# Minibinder mutations against a Zymobacter cobalamin biosynthesis protein

The target was a cobalamin biosynthesis protein from Zymobacter, or possibly one domain of it.

Target sequence: MRGFVMGIGCRAACSLDTLLSLFRQMEQRLETPSGPLRAIACWAPRQHHAALTTFAHTLNVPLEAWSTTALATYAPDLSHRSASLYERTGLWGIAEAAALASAQVRSAQPPQLWITRCISSTHDATGAIARY

Starting binder sequence: MVSEERKKELLEVVKKLKEEGADSAMPMLAVLVLEYGMSVEEAAEVYAEAFPDELAELDPEEIEEQVRKAVEKGRKDPEKLKEYIERFKKLLQ

The two are predicted to dock like this:
Amino acid sequence: MRGFVMGIGCRAACSLDTLLSLFRQMEQRLETPSGPLRAIACWAPRQHHAALTTFAHTLNVPLEAWSTTALATYAPDLSHRSASLYERTGLWGIAEAAALASAQVRSAQPPQLWITRCISSTHDATGAIARY
Amino acid sequence: MVSEERKKELLEVVKKLKEEGADSAMPMLAVLVLEYGMSVEEAAEVYAEAFPDELAELDPEEIEEQVRKAVEKGRKDPEKLKEYIERFKKLLQ
Repeated sequence: MRGFVMGIGCRAACSLDTLLSLFRQMEQRLETPSGPLRAIACWAPRQHHAALTTFAHTLNVPLEAWSTTALATYAPDLSHRSASLYERTGLWGIAEAAALASAQVRSAQPPQLWITRCISSTHDATGAIARY
Repeated sequence: MVSEERKKELLEVVKKLKEEGADSAMPMLAVLVLEYGMSVEEAAEVYAEAFPDELAELDPEEIEEQVRKAVEKGRKDPEKLKEYIERFKKLLQ
């Protein structure tokens, strides 16, 4: 069951258009065949975010939310770390950790970051892609 | 509470200092508020624009709190603050 997942970190005011644009930019960078997108992953406090919910629905995949404790376990695997984010949340990164968490539940083998953290052109969202 | 022209000038100084390899925005934020009289809100806007990779997941209120912490740290480290004041002056010529 090969495929990929996209993890998202975002501000409360982040728009659907921002998320769609970020996904399209990252999707075009994937080696083919990539397999299907299986989920959008996020940090639990964002699980009811309107644009993020609509984004996952538009892509016809579940939105999977992960607790701070769950995401923190991926700190050693992160390619990018933000001290400002850590001070506020206890997490060094959200997008990559969320992508890895959702990929991990889909495979017995360790997931891999396929596209490391990218920032939206509007500077209010981050994305990462993990494969399994 | 600074003019838009001044805010743009100070933003460019912050961007330049970041390009020169500043590891932390904290001393620069302290200078913006303590030397140049920006409000916490104005300095947070400059911070967010100059450090988008760092702050992309933080809401405005969280960014403002980091500015307040930077000001507090700046008051406690006057030599670092003085260093950055001189760097700002040089770039503002």

All structures and binding effects described here were predicted, and none were measured.

## 1. p.Ala56Trp and p.Gln66Lys

Combining p.Ala56Trp and p.Gln66Lys in the binder gave a poorer predicted binder than the starting design. Originally, the backbone of loop residue Ala56 hydrogen-bonded to target Arg11, and Gln66 in helix 4 hydrogen-bonded to target Ser84. The mutant could not be placed reliably on the target. Tryptophan may have crowded the loop, but the two effects could not be separated.

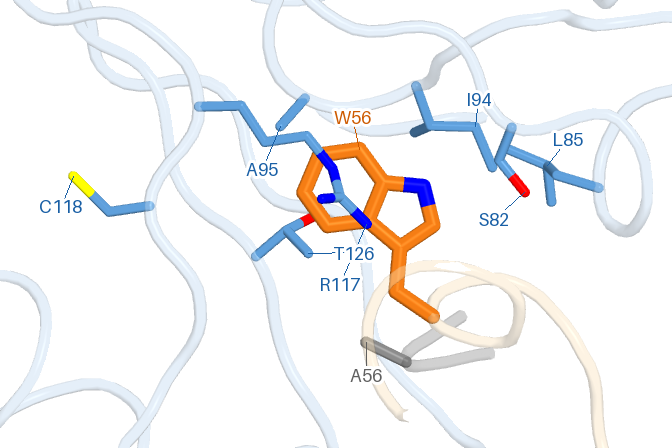
p.Ala56Trp laid onto the earlier pose near target Leu85, Ile94 and Arg117, with the old side chain gray, the new one orange and target residues blue. These views use one predicted model apiece and draw its polar contacts as dashes; the text counts only contacts that most of the models share.

## 2. p.Pro52Lys

The mutation p.Pro52Lys was expected to enhance affinity greatly, and it was carried forward. Lysine rested against target His123, as proline had. Binder Asp53 gained a hydrogen bond to that histidine and Leu58 met target Arg88, while Glu54 and Gln66 lost some contacts around target Ser82 to Ser84. Removing a rigid proline from helix 3 may have let this segment settle more favorably.

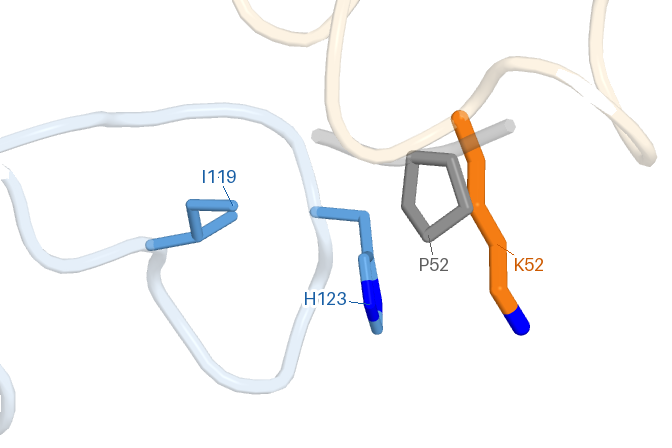
p.Pro52Lys with target Ile119 and His123.

## 3. p.Glu57Asp and p.Gln66Phe

With p.Glu57Asp and p.Gln66Phe, the design was a poorer predicted binder than the best design so far. The shorter acid at loop position 57 kept a hydrogen bond to target Thr126 but lost the salt bridge to target Arg117 and the packing against target Leu85. Phe66 exchanged a hydrogen bond to target Ser84 for packing on target Glu87 and Arg88, which apparently did not compensate.

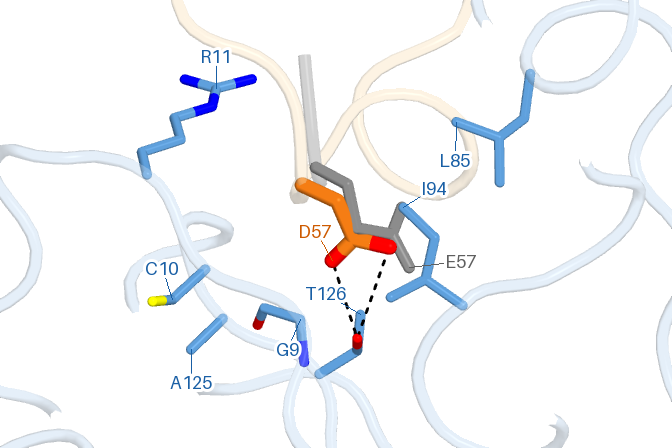
p.Glu57Asp among target Gly9, Leu85, Ile94 and Thr126.

## 4. p.Asp53Glu and p.Glu57Asp

Together, p.Asp53Glu and p.Glu57Asp were expected to reduce affinity. In helix 3, Glu53 preserved the backbone bond to target Arg117 and the packing on target Ile119, but not the hydrogen bond to target His123. Asp57 again fell short of target Arg117 and Leu85. Both mutations conserved charge, which suggested that reach mattered.

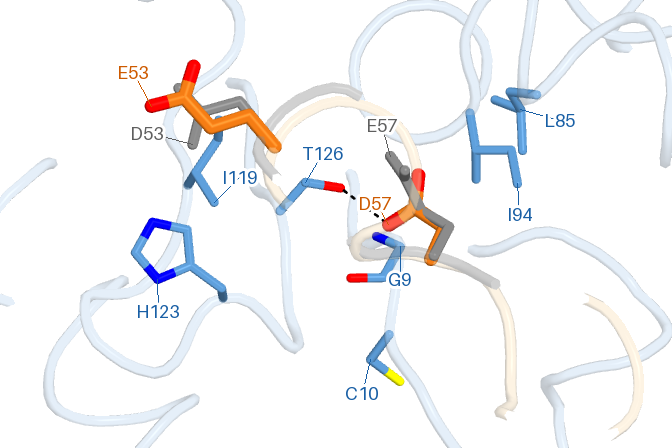
p.Glu57Asp and p.Asp53Glu with target Gly9, Ile94, Ile119, His123 and Thr126.

## 5. p.Asp53Glu

On its own, p.Asp53Glu made a much poorer predicted binder. Asp53 had engaged target Arg117, Ile119 and His123, whereas the mutant had no dependable bound arrangement. The contacts did not explain why this was more damaging than the preceding pair, but the effect of the longer acid evidently depended on the surrounding sequence.

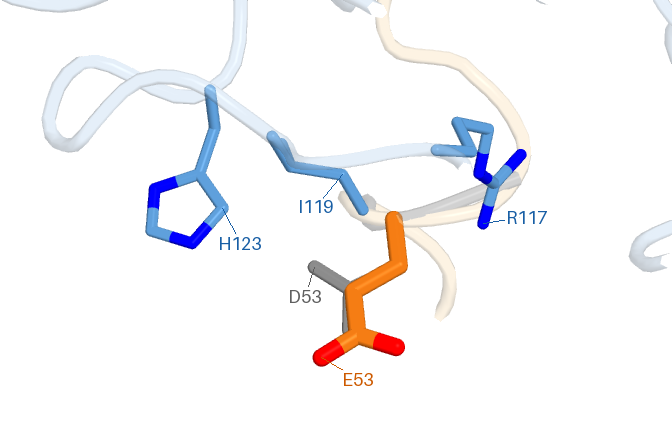
p.Asp53Glu with target Arg117, Ile119 and His123.

## 6. p.Lys52Arg and p.Glu57Asp

The pair p.Lys52Arg and p.Glu57Asp was expected to reduce affinity. Arg52 added a hydrogen bond to its packing on target His123. Asp57 bonded to the backbone of target Cys10 but gave up target Leu85, Ile94 and Arg117. Binder Lys69 also came close to target Arg88, a potentially repulsive meeting of positive charges.

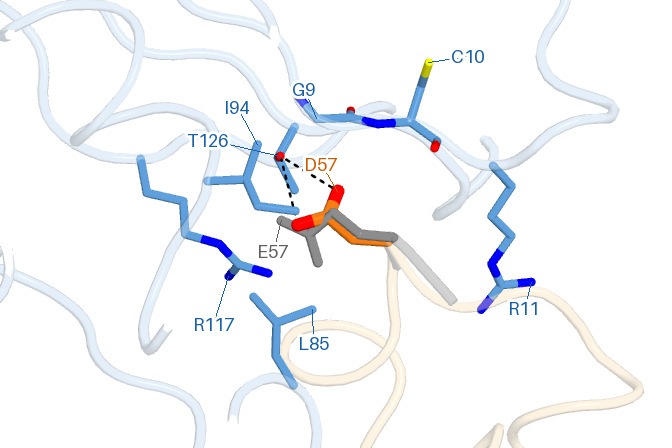
p.Glu57Asp near target Gly9, Cys10, Arg117 and Thr126.

## 7. p.Leu55His and p.Ile63Leu

Introducing p.Leu55His and p.Ile63Leu produced a far poorer predicted binder. Leu55, at the end of helix 3, had bonded to target Arg11 through its backbone and lain against target Ser84, while Ile63 in helix 4 only grazed that arginine. No convincing complex emerged. The polar histidine was a plausible but unproven cause.

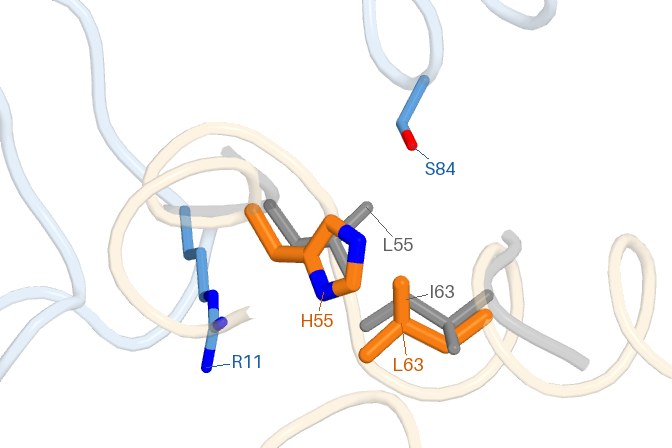
p.Leu55His and p.Ile63Leu with target Arg11 and Ser84.

## 8. p.Ala56Tyr and p.Glu57Gln

The mutations p.Ala56Tyr and p.Glu57Gln were expected to reduce affinity sharply. Ala56 had contacted target Arg11 and Asp124, and Glu57 had formed the salt bridge to target Arg117. The mutant's position on the target was uncertain. Added bulk, the loss of the loop's acid at 57, or both could have been responsible.

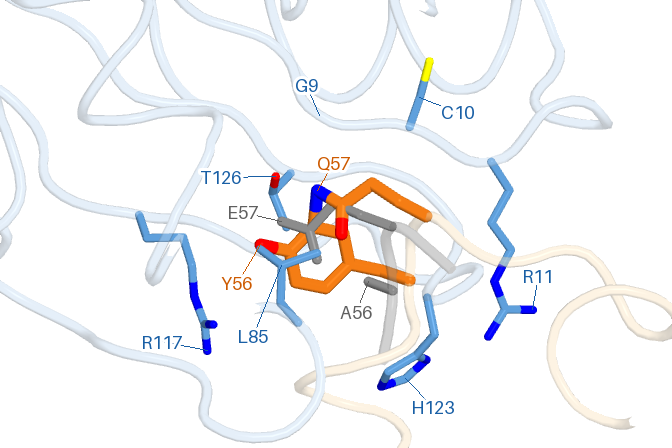
p.Glu57Gln and p.Ala56Tyr near target Arg11, Leu85, Arg117 and Thr126.

## 9. p.Glu57Asp and p.Ile63Asp

The design bearing p.Glu57Asp and p.Ile63Asp was a much better predicted binder and became the best design so far. Asp57 retained target Gly9 and Thr126 but lost target Leu85, Ile94 and Arg117. Asp63 replaced a marginal hydrophobic contact with a salt bridge to target Arg88. Binder Tyr47 switched its hydrogen bond from target Ser84 to Arg88, and binder Ser24 gained one to target Glu87. Better pairing around the arginine was a plausible explanation, although p.Ile63Asp was never tested alone.

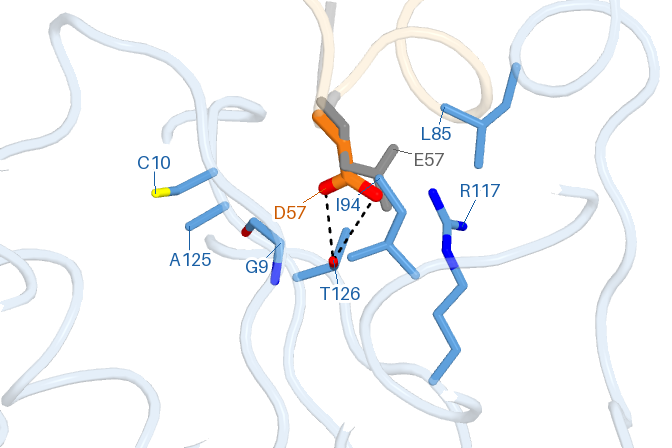
p.Glu57Asp surrounded by target Gly9, Leu85, Ile94, Arg117 and Thr126.

## 10. p.Tyr47Phe and p.Lys90Ser

A large reduction in affinity was expected from p.Tyr47Phe with p.Lys90Ser. Without the hydroxyl, residue 47 in helix 3 could not hydrogen-bond to target Arg88, and its ring only brushed the surface. Position 90 in helix 5 had no stable target contact before or after. This pointed toward the tyrosine, without excluding an effect of Ser90 on the binder's fold.

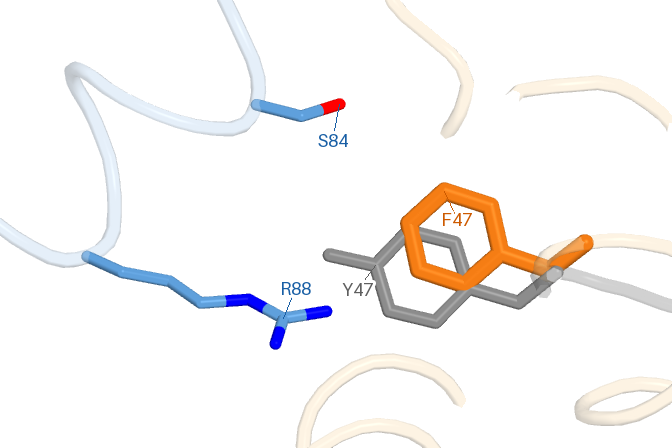
p.Tyr47Phe with target Ser84 and Arg88.

## 11. p.Tyr47Pro and p.Lys52Glu

Pairing p.Tyr47Pro with p.Lys52Glu gave a far poorer predicted binder. The original residues had contacted target Arg88 and His123, respectively, and the mutant yielded no trustworthy complex. Proline removed the tyrosine's ring and hydroxyl and may have distorted helix 3, while the charge reversal at 52 could also have contributed.

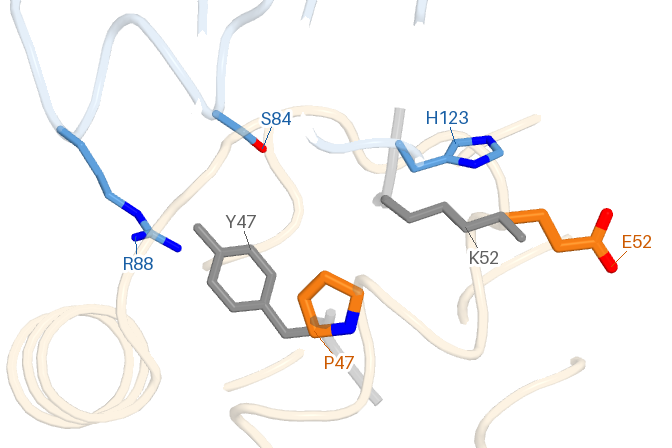
p.Lys52Glu and p.Tyr47Pro laid onto the earlier pose, with target Ser84, Arg88 and His123.

## 12. p.Ala25Asp and p.Asp57Glu

Adding p.Ala25Asp with the reversion p.Asp57Glu was expected to reduce affinity. Asp25 in helix 2 gained a hydrogen bond to target Ser84. Glu57 recovered packing on target Leu85 and Ile94, though not its former salt bridge. Meanwhile, binder Ser24 lost its bond to target Glu87 and binder Asp53 its backbone bond to target Arg117, losses that may have outweighed the gains.

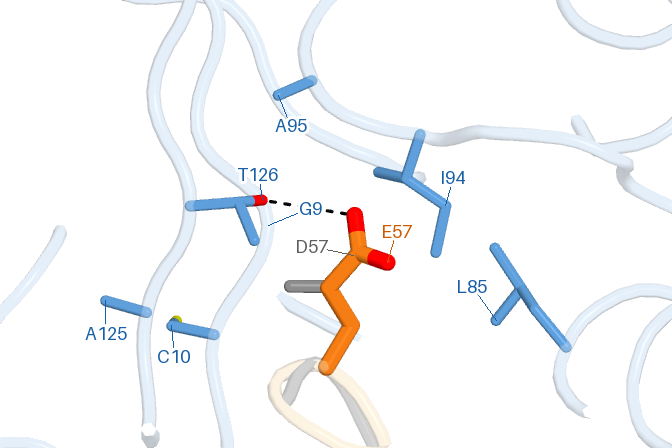
p.Asp57Glu among target Gly9, Leu85, Ile94 and Thr126.

## 13. p.Tyr47Leu and p.Glu62Asp

The combination of p.Tyr47Leu and p.Glu62Asp was a much poorer predicted binder. Neither new side chain held a lasting contact, whereas Tyr47 had bonded to target Arg88 and Glu62 in helix 4 had lightly touched it. The binder's loop also shifted, with Ala56 and Leu58 losing their backbone bonds to target Arg11. Like the other replacements at 47, leucine lacked the hydroxyl that seemed to secure Arg88.

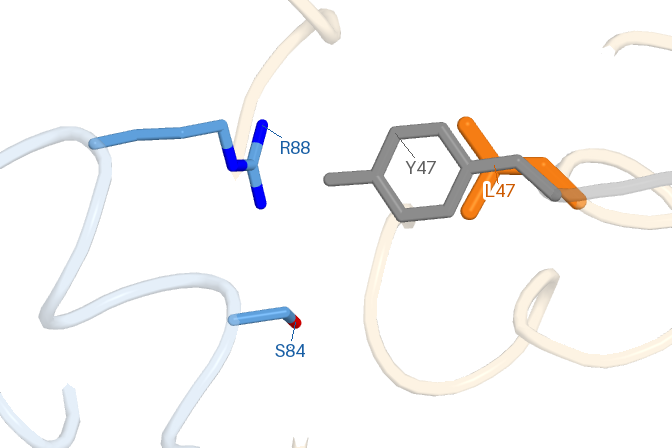
p.Tyr47Leu with target Ser84 and Arg88.

## 14. p.Asp53Glu and p.Gln66Phe

Made together, p.Asp53Glu and p.Gln66Phe were expected to enhance affinity, and both were carried forward. Glu53 again lacked the bond to target His123. Phe66 lay across target Glu87 and Arg88, where glutamine had packed only on the arginine. Binder Ala25 and Met26 gained contacts with target Glu87, and binder Phe51 with target Ser84. Both mutations had appeared in poorer predicted binders, so this broader fit may have relied on their combination or on the acquired Asp57 and Asp63.

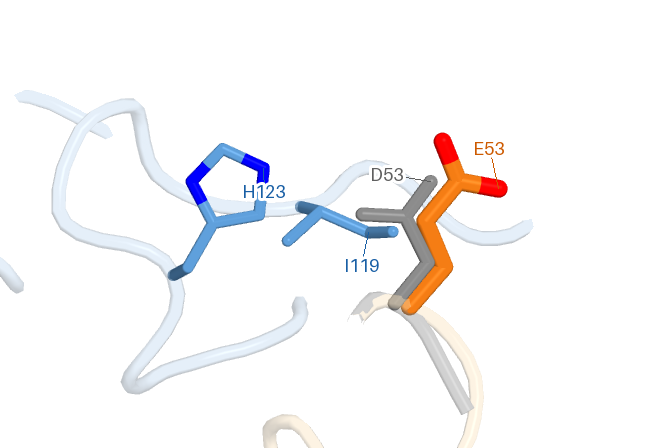
p.Asp53Glu with target Ile119 and His123.

## 15. p.Ala56Gly and p.Leu58Ile

The loop mutations p.Ala56Gly and p.Leu58Ile were expected to reduce affinity severely. Both original residues had bonded to target Arg11 through their backbones, and Leu58 had nestled against target Leu85, Arg88 and Thr89. The mutant found no well-defined placement. Flexible glycine and β-branched isoleucine could each have disturbed the loop's shape.

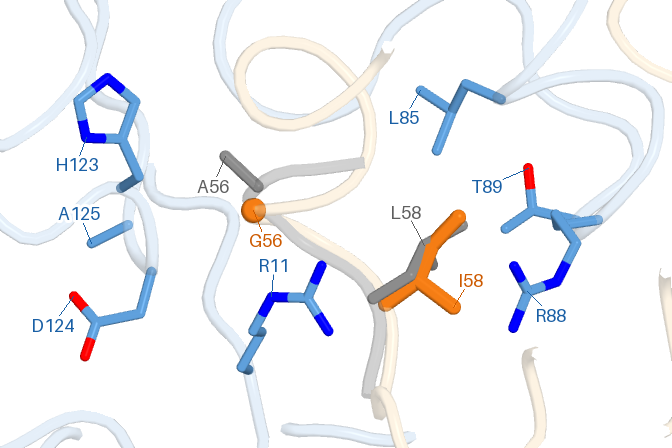
p.Leu58Ile and p.Ala56Gly with target Arg11, Leu85, Arg88 and Thr89.

## 16. p.Glu54Lys

The single mutation p.Glu54Lys yielded a far poorer predicted binder. Both side chains at this helix 3 position only skimmed target Ser82, Ser84, Leu85 and Arg117, but binder Ala56 lost its backbone bond to target Arg11. A positive charge near target Arg117 was probably unfavorable even without close contact.

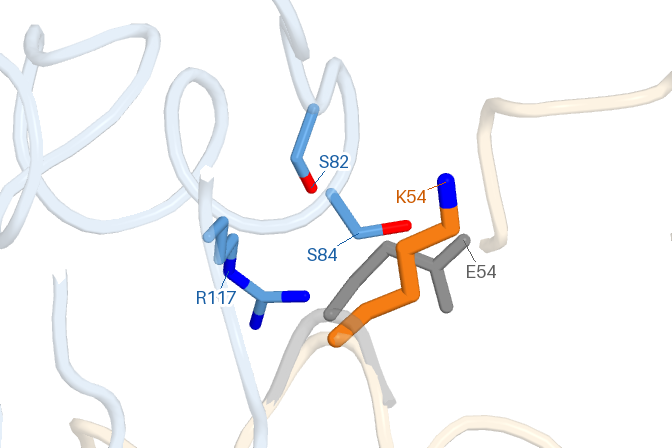
p.Glu54Lys with target Ser82, Ser84 and Arg117.

## 17. p.Glu54Arg and p.Phe66Tyr

With p.Glu54Arg and p.Phe66Tyr, affinity was expected to fall steeply. Arg54 again put a positive charge near target Arg117. Tyr66 stayed on target Arg88 and hydrogen-bonded to target Glu87, but binder Ala25 and Met26 lost their contacts with that glutamate, and binder Phe51 left target Ser84. The charge reversal might have sufficed, leaving the tyrosine's own effect unresolved.

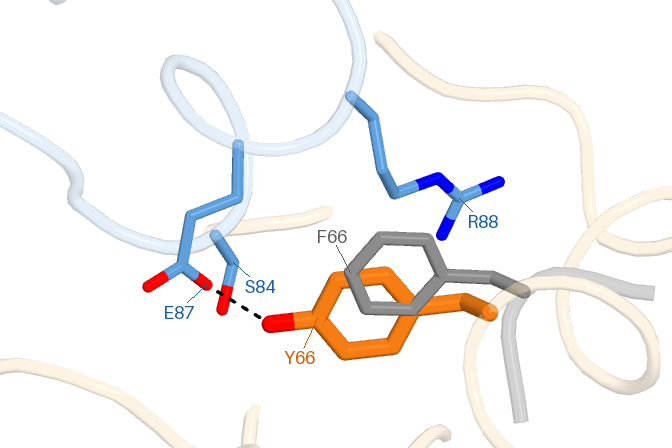
p.Phe66Tyr with target Ser84, Glu87 and Arg88.

## 18. p.Ser24Pro and p.Glu62Asp

The design with p.Ser24Pro and p.Glu62Asp was a poorer predicted binder than the best design so far. In the loop before helix 2, proline replaced serine's hydrogen bond to target Glu87 with simple packing. Glu62 had by then formed a salt bridge to target Arg88, which the shorter aspartate scarcely reached. Either lost polar contact could have accounted for the decline.

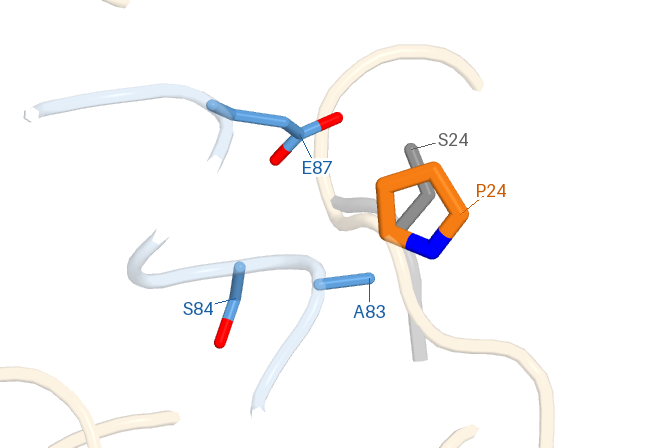
p.Ser24Pro with target Ala83, Ser84 and Glu87.

## The final design and the target's preferences

Design 14 was the best overall and a far better predicted binder than the start, with a confidently modelled interface. It carried p.Pro52Lys, p.Asp53Glu, p.Glu57Asp, p.Ile63Asp and p.Gln66Phe.

Final binder sequence: MVSEERKKELLEVVKKLKEEGADSAMPMLAVLVLEYGMSVEEAAEVYAEAFKEELADLDPEEDEEFVRKAVEKGRKDPEKLKEYIERFKKLLQ

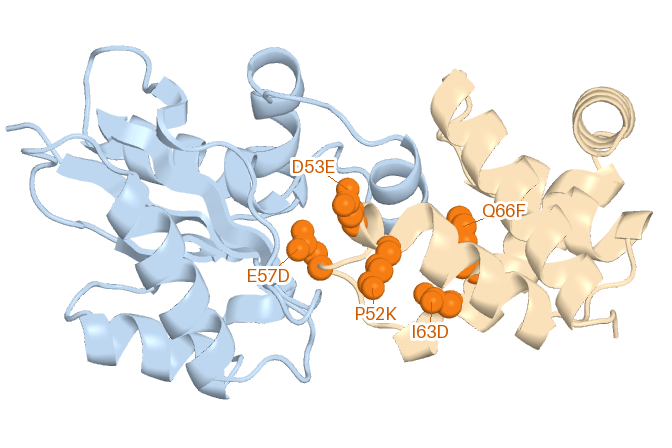
The final complex, with the target pale blue, the binder pale orange and side chains that differ from the start as orange spheres.

The predictions favored surrounding target Arg88 with the hydroxyl of binder Tyr47, acids at 62 and 63, and the ring of Phe66. Beside it, target Glu87 was met by binder Ser24 and the backbone of Ala25 and Met26. Target Arg11 was held by the backbone of binder Leu55, Ala56 and Leu58, flanked by Asp59 pairing with target Arg46. An acid at binder position 57 reached target Thr126, and lysine was preferred to proline at 52, against target His123. The best acid length at 53 and 57 depended on context.

The predictions most clearly disfavored a positive charge at binder position 54. They also argued against replacing Tyr47, shortening Glu62, or putting an aromatic residue or glycine at 56, although these mutations were only seen in pairs. Overall, they favored a binder that preserved its loop shape and met this arginine-rich surface with acids and hydrogen-bonding groups.